# Side-chain changes in a nanobody against a bacterial DUF1993 protein

The target was a bacterial DUF1993 domain-containing protein.

Target sequence: MTLSMYQASVPVFLRALSNLQHVLRKGEAHAEARKYDPTLLLQGRLTVDMLPLTRQVQIATDMAKNGCARLAGVDPLKFEDNETSFAELHARIDRAVEYIKSFKAAQIDGSETRAVTIKTRSGEQHFEGEGYLLHFVIPNLFFHCTTAYAILREAGADLGKIDFIGKS

Starting nanobody, numbered sequentially along the chain: EVQLVESGGGLVQPGGSLRLSCTTSTSLDTILVMGWYRQAPGKQRELVASILHHGSTDYADSMKGRFTISRDNARNTVFLEMNNLTTEDTAVYYCNARIFNRRGSLDSYWGQGTQVTVSS

Predicted structure:
């Protein structure tokens, strides 16, 4: 059995984003149960130099969305970073999921050696598709999903590892 | 508001060819799906061809092999190449863009249409 680039990317991204939505719902439910405005959670941070919850979700969706497009050899569909509510964050995840699902396996399979160039805060980075997926996209996707989880857990939401990993 | 401008319609003889163009007021990198639809007199508007942001295309069965949709991101333009035209291809052809809104739904934007008439 051989794991394809599509199998290592699209299903993994979709599951991670589905689990992120679940985590966000539990975070929102926590604020509602405690009778405060859930939008206060959007500004939460683990510490002063880490990004707030809204940015963690925006970046997580971008890692999956842009990762998928770049493996397919195209520039990503652009999303604005303008969410101010849980409803809008869920809508952002929904848009990313719809875009990712529109890719066919044939567009992504065979991308192991495809040249990928991205602009980061330290300049341009150059990858081949396999290294891009395994060493940039997947680690960053889960970093930001985990950080979103941790912000909400620290705020008191009833979250455990099963909420993050999801049920099989 | 997104504006779409079609051009390239006209009168053509059976067996002829036309190239339709649709220029958008916004970058194609923000548009999920571009499409061509047509409406013949007394009929409902029907899909002719569509192209996703990442390049995947879809064609109505009756257009396969005769029509080709493509895009030029640098010019914010989507094309429909129509070959081997018949009188049944006579219709107003409409460009369509589908763009995500902030609520996660797709909004549709339509051009004013361009007339294609196939007549001997």
């Amino acid at each position: 059995m051989t794991l394809s680039m599509y199998q290592a990317s699209v299903p993994v991204f979709l599951r991670a984003l589905s689990n992120l939505q679940h985590v966000l719902r539990k975070g929102e439910a926590h604020a509602e149960a405690r009778k405060y405005d859930p939008t206060l959670l959007l500004q939460g941070r683990l510490t002063v130099d880490m990004l707030p919850l809204t940015r963690q979700v925006q970046i997580a969706t971008d890692m999956a969305k842009n990762g998928c497009a770049r493996l397919a050899g195209v520039d990503p569909l652009k999303f604005e970073d303008n969410e101010t509510s849980f409803a809008e964050l869920h809508a952002r995840i929904d848009r990313a999921v719809e875009y990712i699902k529109s890719f066919k396996a044939a567009q992504i399979d065979g991308s192991e050696t495809r040249a990928v160039t991205i602009k980061t805060r330290s300049g341009e980075q150059h990858f081949e598709g396999e290294g891009y997926l395994l060493h940039f996209v997947i680690p960053n996707l889960f970093f930001h999903c985990t950080t979103a989880y941790a912000i909400l857990r620290e705020a008191g939401a009833d979250l455990g590892k099963i909420d993050f990993i999801g049920k099989s | 508001e997104v504006q779409l401008v079609e051009s390239g319609g006209g009168l053509v003889q059976p067996g002829g060819s036309l190239r339709l163009s649709c220029t958008t007021s916004t970058s194609l990198d923000t548009i999920l799906v571009m499409g061509w639809y047509r409406q013949a007199p007394g009929k409902q508007r029907e899909l002719v061809a569509s192209i996703l942001h990442h390049g995947s295309t879809d064609y109505a069965d009756s257009m396969k092999g005769r029509f080709t949709i493509s895009r030029d991101n640098a010019r914010n333009t989507v094309f429909l190449e129509m070959n081997n035209l018949t009188t049944e291809d006579t219709a107003v052809y409409y460009c369509n863009a589908r763009i995500f809104n902030r609520r996660g739904s797709l909004d549709s934007y339509w051009g004013q249409g361009t007339q294609v008439t196939v007549s001997s």

All structures and outcomes described here were computed, and none was measured in a binding experiment.

## The CDR1 and CDR2 loops

In the first round, the change of leucine 32 to alanine in CDR1 was predicted to reduce affinity sharply. The binder's Leu32 had rested against target Tyr99, whereas the alanine variant could not be placed reliably on the target. A methyl group was probably too short to cover the tyrosine ring. The starting design remained the template, the best design so far and the basis for further changes.

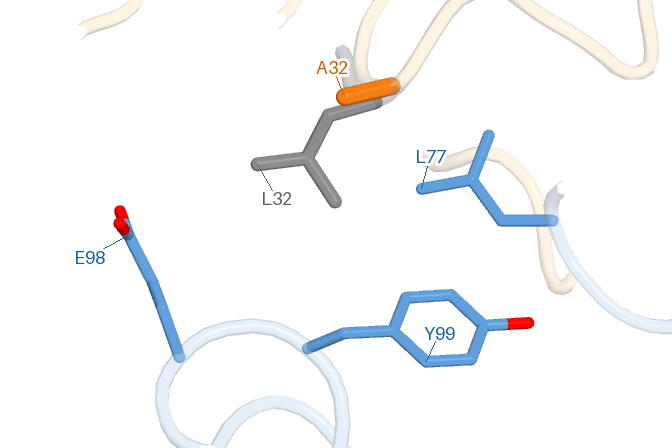
Leucine 32 to alanine beside target Leu77, Glu98 and Tyr99, with the old side chain gray, the new one orange and target residues blue. These views use one predicted model apiece and draw its polar contacts as dashes; only those that persist from model to model count as bonds in the text.

The next round combined aspartate 29 to asparagine in CDR1 with arginine 103 to glutamate in CDR3, giving a variant expected to bind about as tightly as the template. Asn29 kept the main-chain hydrogen bond to target Lys78 but gave up the aspartate's salt bridge and packing with that lysine. Binder residue 103 only grazed target Ala91 with either charge. The bond from binder Ser56 to target Gln107 also lapsed. None of these losses appeared critical, and the template was retained.

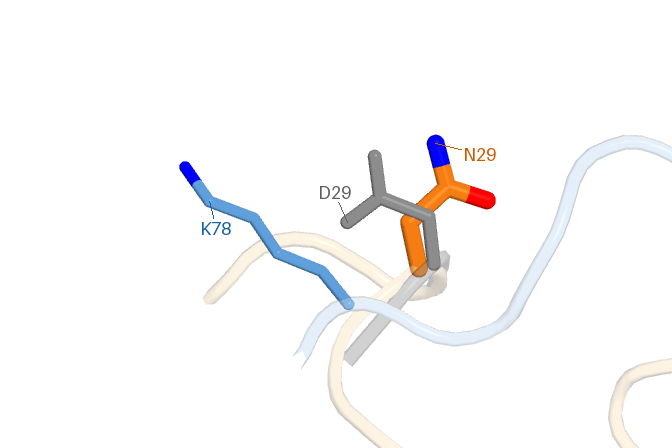
Aspartate 29 to asparagine beside target Lys78.

With leucine 52 to tryptophan and histidine 53 to tyrosine, both in CDR2, the binder's modelled hold loosened greatly. Leu52 had only skimmed target Ser102, but His53 had packed against target Pro76, Leu77 and Tyr99 and hydrogen-bonded to that tyrosine. No dependable complex emerged, and the pair was discarded. Adjacent larger rings may have crowded the loop, although neither change was tested alone.

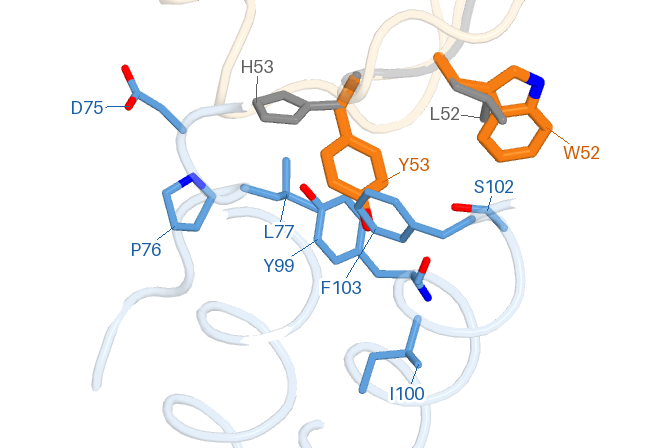
Histidine 53 to tyrosine and leucine 52 to tryptophan, overlaid on the template's pose near target Pro76, Leu77, Tyr99 and Ser102.

## CDR3 and the target's Glu88–Glu98 stretch

When serine 56 to glutamine in CDR2 and phenylalanine 100 to glutamine in CDR3 were introduced, the computed verdict was severe impairment. In the template, Ser56 hydrogen-bonded to target Gln107, and Phe100 lay against target Leu77, Arg95 and Glu98. The variant had no well-defined binding position and was dropped. A polar amide would be a poor substitute for a ring resting on leucine and the aliphatic stems of charged residues, but the serine change may also have contributed.

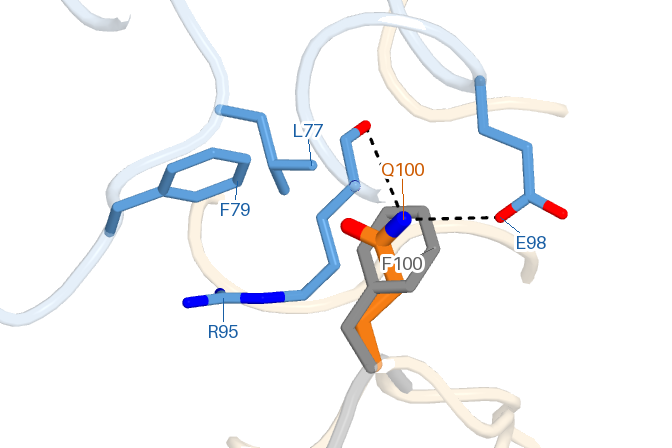
Phenylalanine 100 to glutamine among target Leu77, Phe79, Arg95 and Glu98.

Modelling suggested that, upon the single change of phenylalanine 100 to leucine, the binder lost much of its affinity. The ring's packing with target Leu77, Arg95 and Glu98 gave way to an uncertain complex. Since leucine is also hydrophobic, the site seemed to need the breadth and flatness of an aromatic ring. Phe100 was kept.

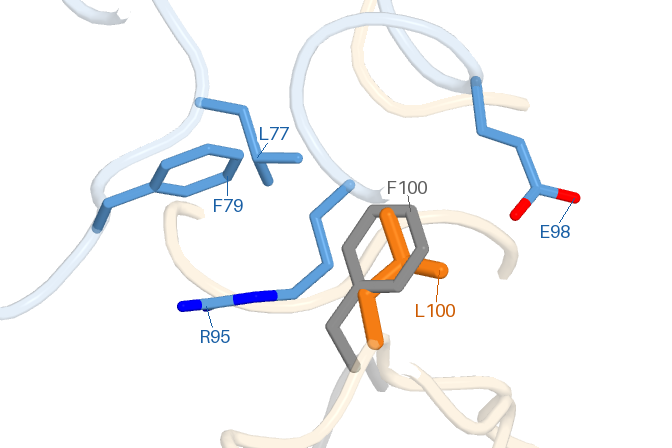
Phenylalanine 100 to leucine among target Leu77, Phe79, Arg95 and Glu98.

Carrying arginine 102 to valine in CDR3, the binder was predicted to bind less readily. Arg102 had formed a salt bridge with target Glu88 and a hydrogen bond to the backbone of target Asn82. The short, uncharged valine could make neither and merely brushed those residues and target Ala91, which probably explained the decline. Binder Ser56 again lost its bond to target Gln107. The template was unchanged.

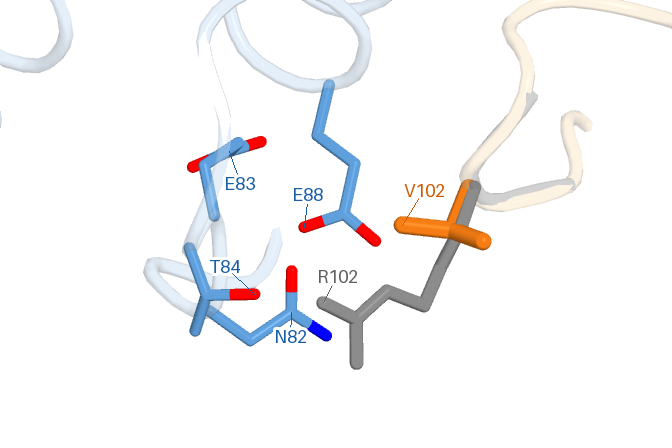
Arginine 102 to valine near target Asn82, Glu83, Thr84 and Glu88.

## The surface around target Tyr99 and Gln107

The pairing of leucine 32 to phenylalanine with serine 105 to glycine in CDR3 enhanced predicted affinity. Where Leu32 had packed only on target Tyr99, Phe32 also reached target Leu77, Glu98 and Ser102. Binder Asn101 gained a backbone hydrogen bond to target Arg95, while the Ser56 bond to target Gln107 disappeared. Binder residue 105 made no lasting contact in either form. The broader ring was the likelier cause, though glycine could have altered the loop's shape. Both changes entered the template.

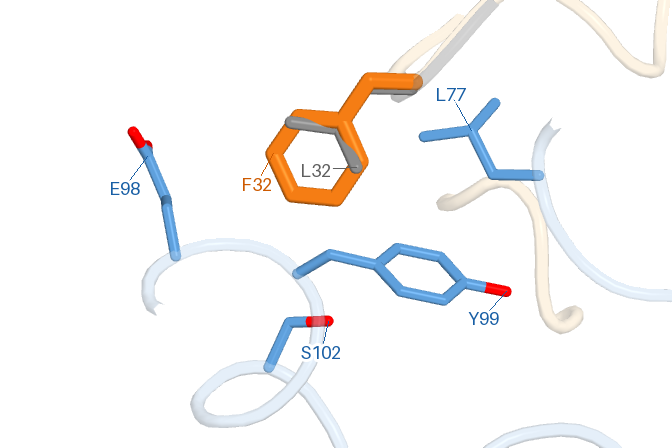
Leucine 32 to phenylalanine among target Leu77, Glu98, Tyr99 and Ser102.

A variant with histidine 53 to glutamine and serine 56 to tryptophan was expected to bind more tightly than this new template. Gln53 gave up packing on target Pro76, kept the contacts with Leu77 and Tyr99, and added hydrogen bonds to the target backbone at Asp75 and Leu77, a role suited to its flexible amide. Trp56 lay against target Lys104 and Gln107, where serine had made only glancing contact with the glutamine.

Binder His54 meanwhile exchanged packing on target Val74 for Tyr99, and binder Asp29 sat near the like-charged target Asp75. The added bonds and buried surface presumably outweighed that repulsion. Both changes were carried forward, their separate contributions unresolved.

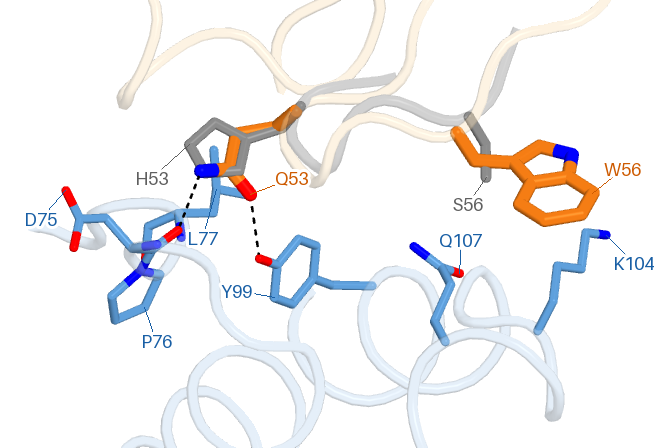
Histidine 53 to glutamine and serine 56 to tryptophan, with target Asp75, Leu77, Tyr99, Lys104 and Gln107.

With aspartate 29 to lysine and phenylalanine 100 to tryptophan, the computed grip weakened markedly. Lys29 removed the like-charge pairing with target Asp75 and kept the main-chain bond to target Lys78, but no longer packed on it. Trp100 added target Tyr99 to the phenylalanine's contacts, yet binder Phe32 lost target Glu98, and binder His54 lost its bond to the backbone of target Ser102. The larger ring may have displaced its neighbours, or Lys29 may have repelled target Lys78. Neither change was adopted.

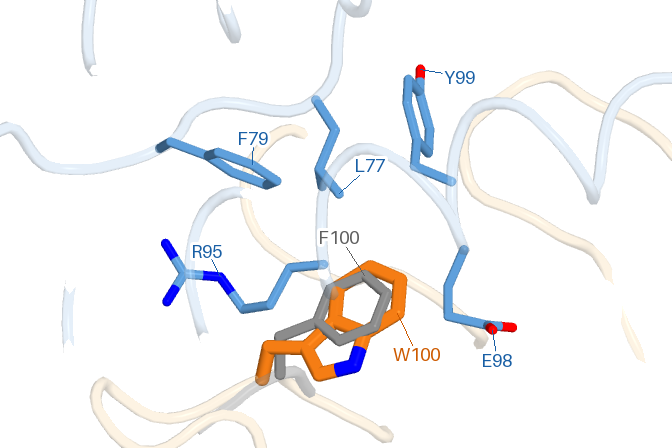
Phenylalanine 100 to tryptophan among target Leu77, Phe79, Arg95, Glu98 and Tyr99.

For phenylalanine 32 to leucine together with histidine 54 to lysine in CDR2, the prediction was a large impairment. The first change undid the broad packing of Phe32. The second removed a ring that had rested on target Tyr99 and Phe103 while hydrogen-bonding to target Ser102 and Gln107. No credible binding arrangement remained, and the template stood. Leu32 had supported a complex in the starting design, which cast suspicion on the flexible, charged lysine without isolating its effect.

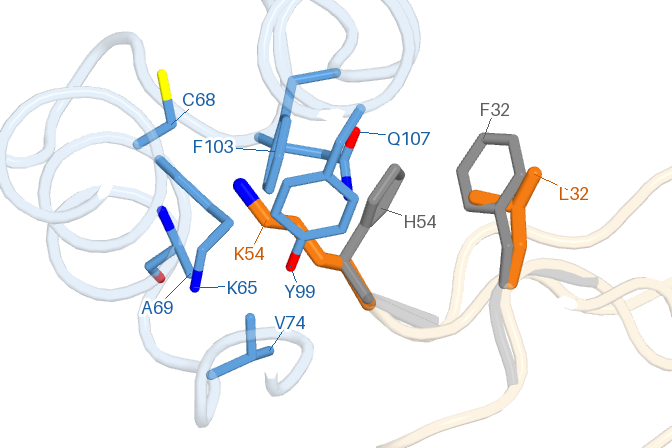
Histidine 54 to lysine and phenylalanine 32 to leucine, overlaid on the template's pose near target Val74, Tyr99, Phe103 and Gln107.

Upon phenylalanine 32 to histidine and glycine 104 to proline in CDR3, the modelled binder lost a great deal of affinity. Gly104 had lightly touched target Ala91, Arg95 and Glu98, and the variant could not be positioned with any certainty. Histidine may have been too polar for the surface around target Leu77 and Tyr99, or proline may have distorted CDR3. Both were rejected.

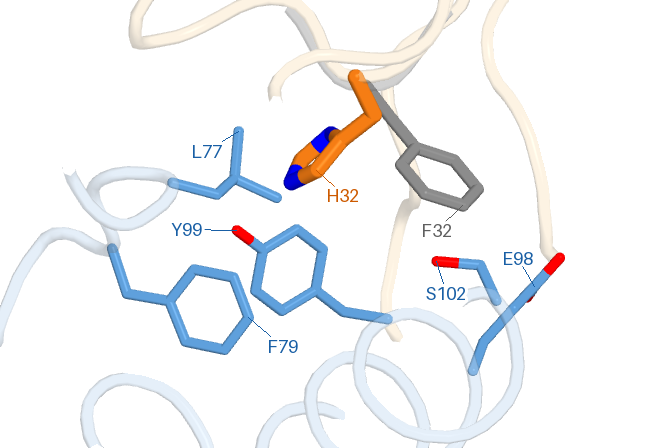
Phenylalanine 32 to histidine, overlaid on the template's pose near target Leu77, Glu98, Tyr99 and Ser102.

## The target's Asp75–Lys78 loop and neighbouring contacts

Bearing threonine 30 to aspartate in CDR1, the binder was predicted to engage the target far less readily. Either side chain made only marginal contact with target Leu77 and Lys78, so direct contacts did not explain the drop. Binder Asp29 stopped packing on target Lys78, however, and binder His54 on target Tyr99. A negative charge beside Asp29 may have unsettled the loop. Thr30 was retained.

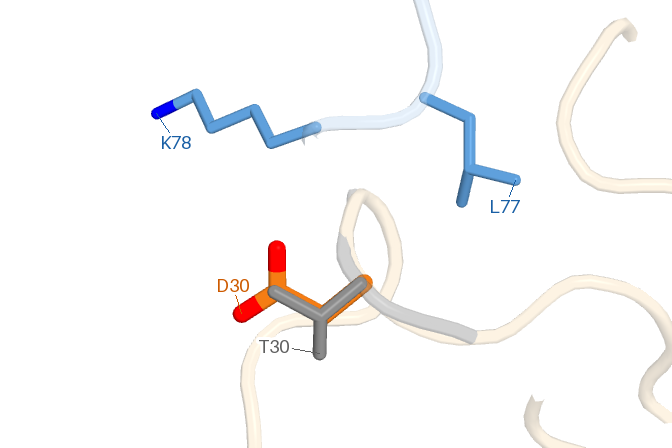
Threonine 30 to aspartate beside target Leu77 and Lys78.

The substitution of aspartate 29 to serine was essentially neutral for predicted affinity. Ser29 lost the packing on target Lys78 and the unfavourable proximity of charge to target Asp75, while preserving the main-chain bond to Lys78. As with asparagine, the backbone seemed to matter more here than the charge. The template kept Asp29.

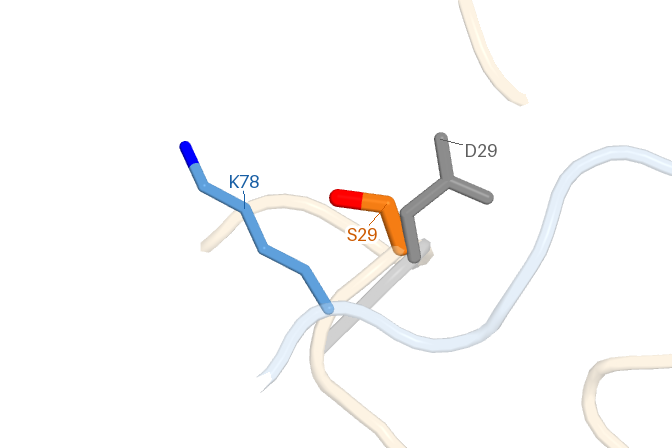
Aspartate 29 to serine beside target Lys78.

One would have expected the leucine 52 to lysine variant to bind more tightly than the template. Lys52 packed against target Ser102, which leucine had scarcely reached, and binder His54 gained a backbone hydrogen bond to target Gln107. No salt bridge appeared, suggesting that the long side chain helped through reach and a better seating of CDR2. This variant became the template.

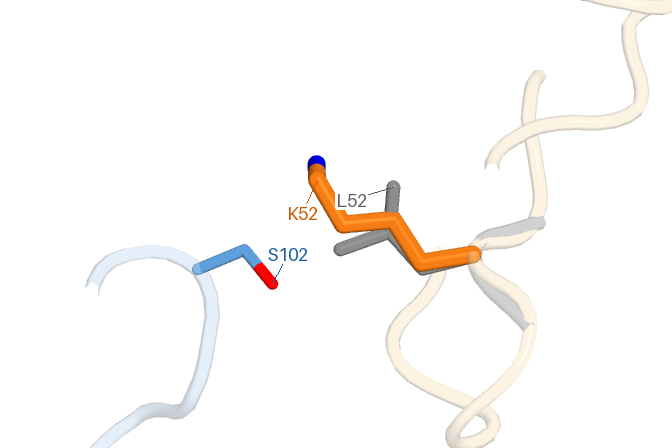
Leucine 52 to lysine beside target Ser102.

With phenylalanine 100 to tyrosine, the predicted hold slackened greatly. Tyr100 still lay against target Leu77 and Arg95 but lost Glu98. Binder Phe32 also lost target Glu98, and binder His54 lost target Tyr99. Even an added hydroxyl apparently disturbed this closely fitted cluster, so the site seemed to select for more than aromaticity. The change was set aside.

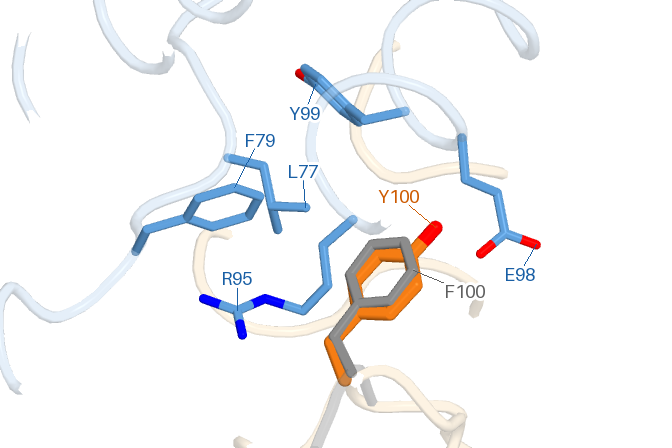
Phenylalanine 100 to tyrosine among target Leu77, Phe79, Arg95, Glu98 and Tyr99.

When aspartate 29 to tryptophan was combined with leucine 106 to methionine in CDR3, the computed result was weaker binding. Trp29 packed on target Asp75 but forfeited the main-chain bond and packing with target Lys78. Met106 lacked even leucine's faint contact with target Glu98. Binder Phe32 lost Glu98 too, and binder Gln53 lost its bond to the backbone of target Leu77. The bulky indole may have shifted CDR1, although it was not tested separately. The template was retained.

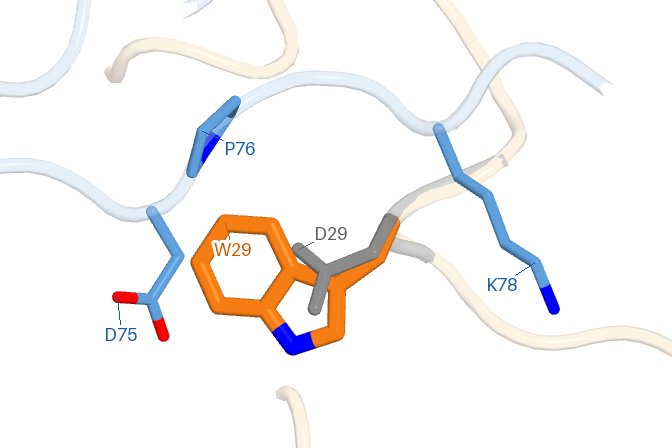
Aspartate 29 to tryptophan near target Asp75, Pro76 and Lys78.

## The interface as a whole

The best design was the template established by leucine 52 to lysine, which also carried Phe32, Gln53, Trp56 and Gly105. Its interface was modelled with confidence, and it was predicted to bind far better than the starting nanobody.

Best design: EVQLVESGGGLVQPGGSLRLSCTTSTSLDTIFVMGWYRQAPGKQRELVASIKQHGWTDYADSMKGRFTISRDNARNTVFLEMNNLTTEDTAVYYCNARIFNRRGGLDSYWGQGTQVTVSS

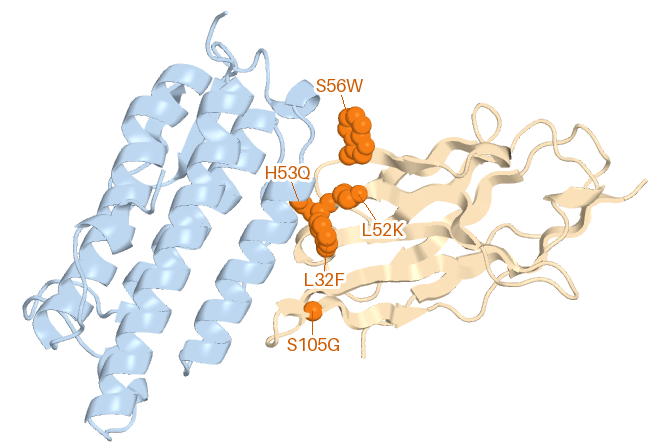
The complex, with the target pale blue, the binder pale orange and side chains that differ from the start as orange spheres.

The predictions favoured phenylalanines at binder positions 32 and 100, together covering target Leu77, Arg95, Glu98 and Tyr99. In CDR2 they favoured a long lysine at 52 against target Ser102, a glutamine at 53 bonding to the target's Asp75–Leu77 backbone, a histidine at 54 combining packing with hydrogen bonds, and a broad tryptophan at 56 over target Lys104 and Gln107. Phe32, Gln53 and Trp56 were supported only as members of paired changes. In CDR3, arginine at 102 supplied the reach and charge for target Asn82 and Glu88, while binder position 29 accepted small polar residues that preserved the main-chain bond to target Lys78.

The predictions argued against every tested replacement of binder Phe100, and against alanine at 32, aspartate at 30 and valine at 102. On the weaker evidence of paired changes, they also discouraged lysine or tryptophan at 29, histidine at 32, larger rings at 52 and 53, lysine at 54 and proline at 104.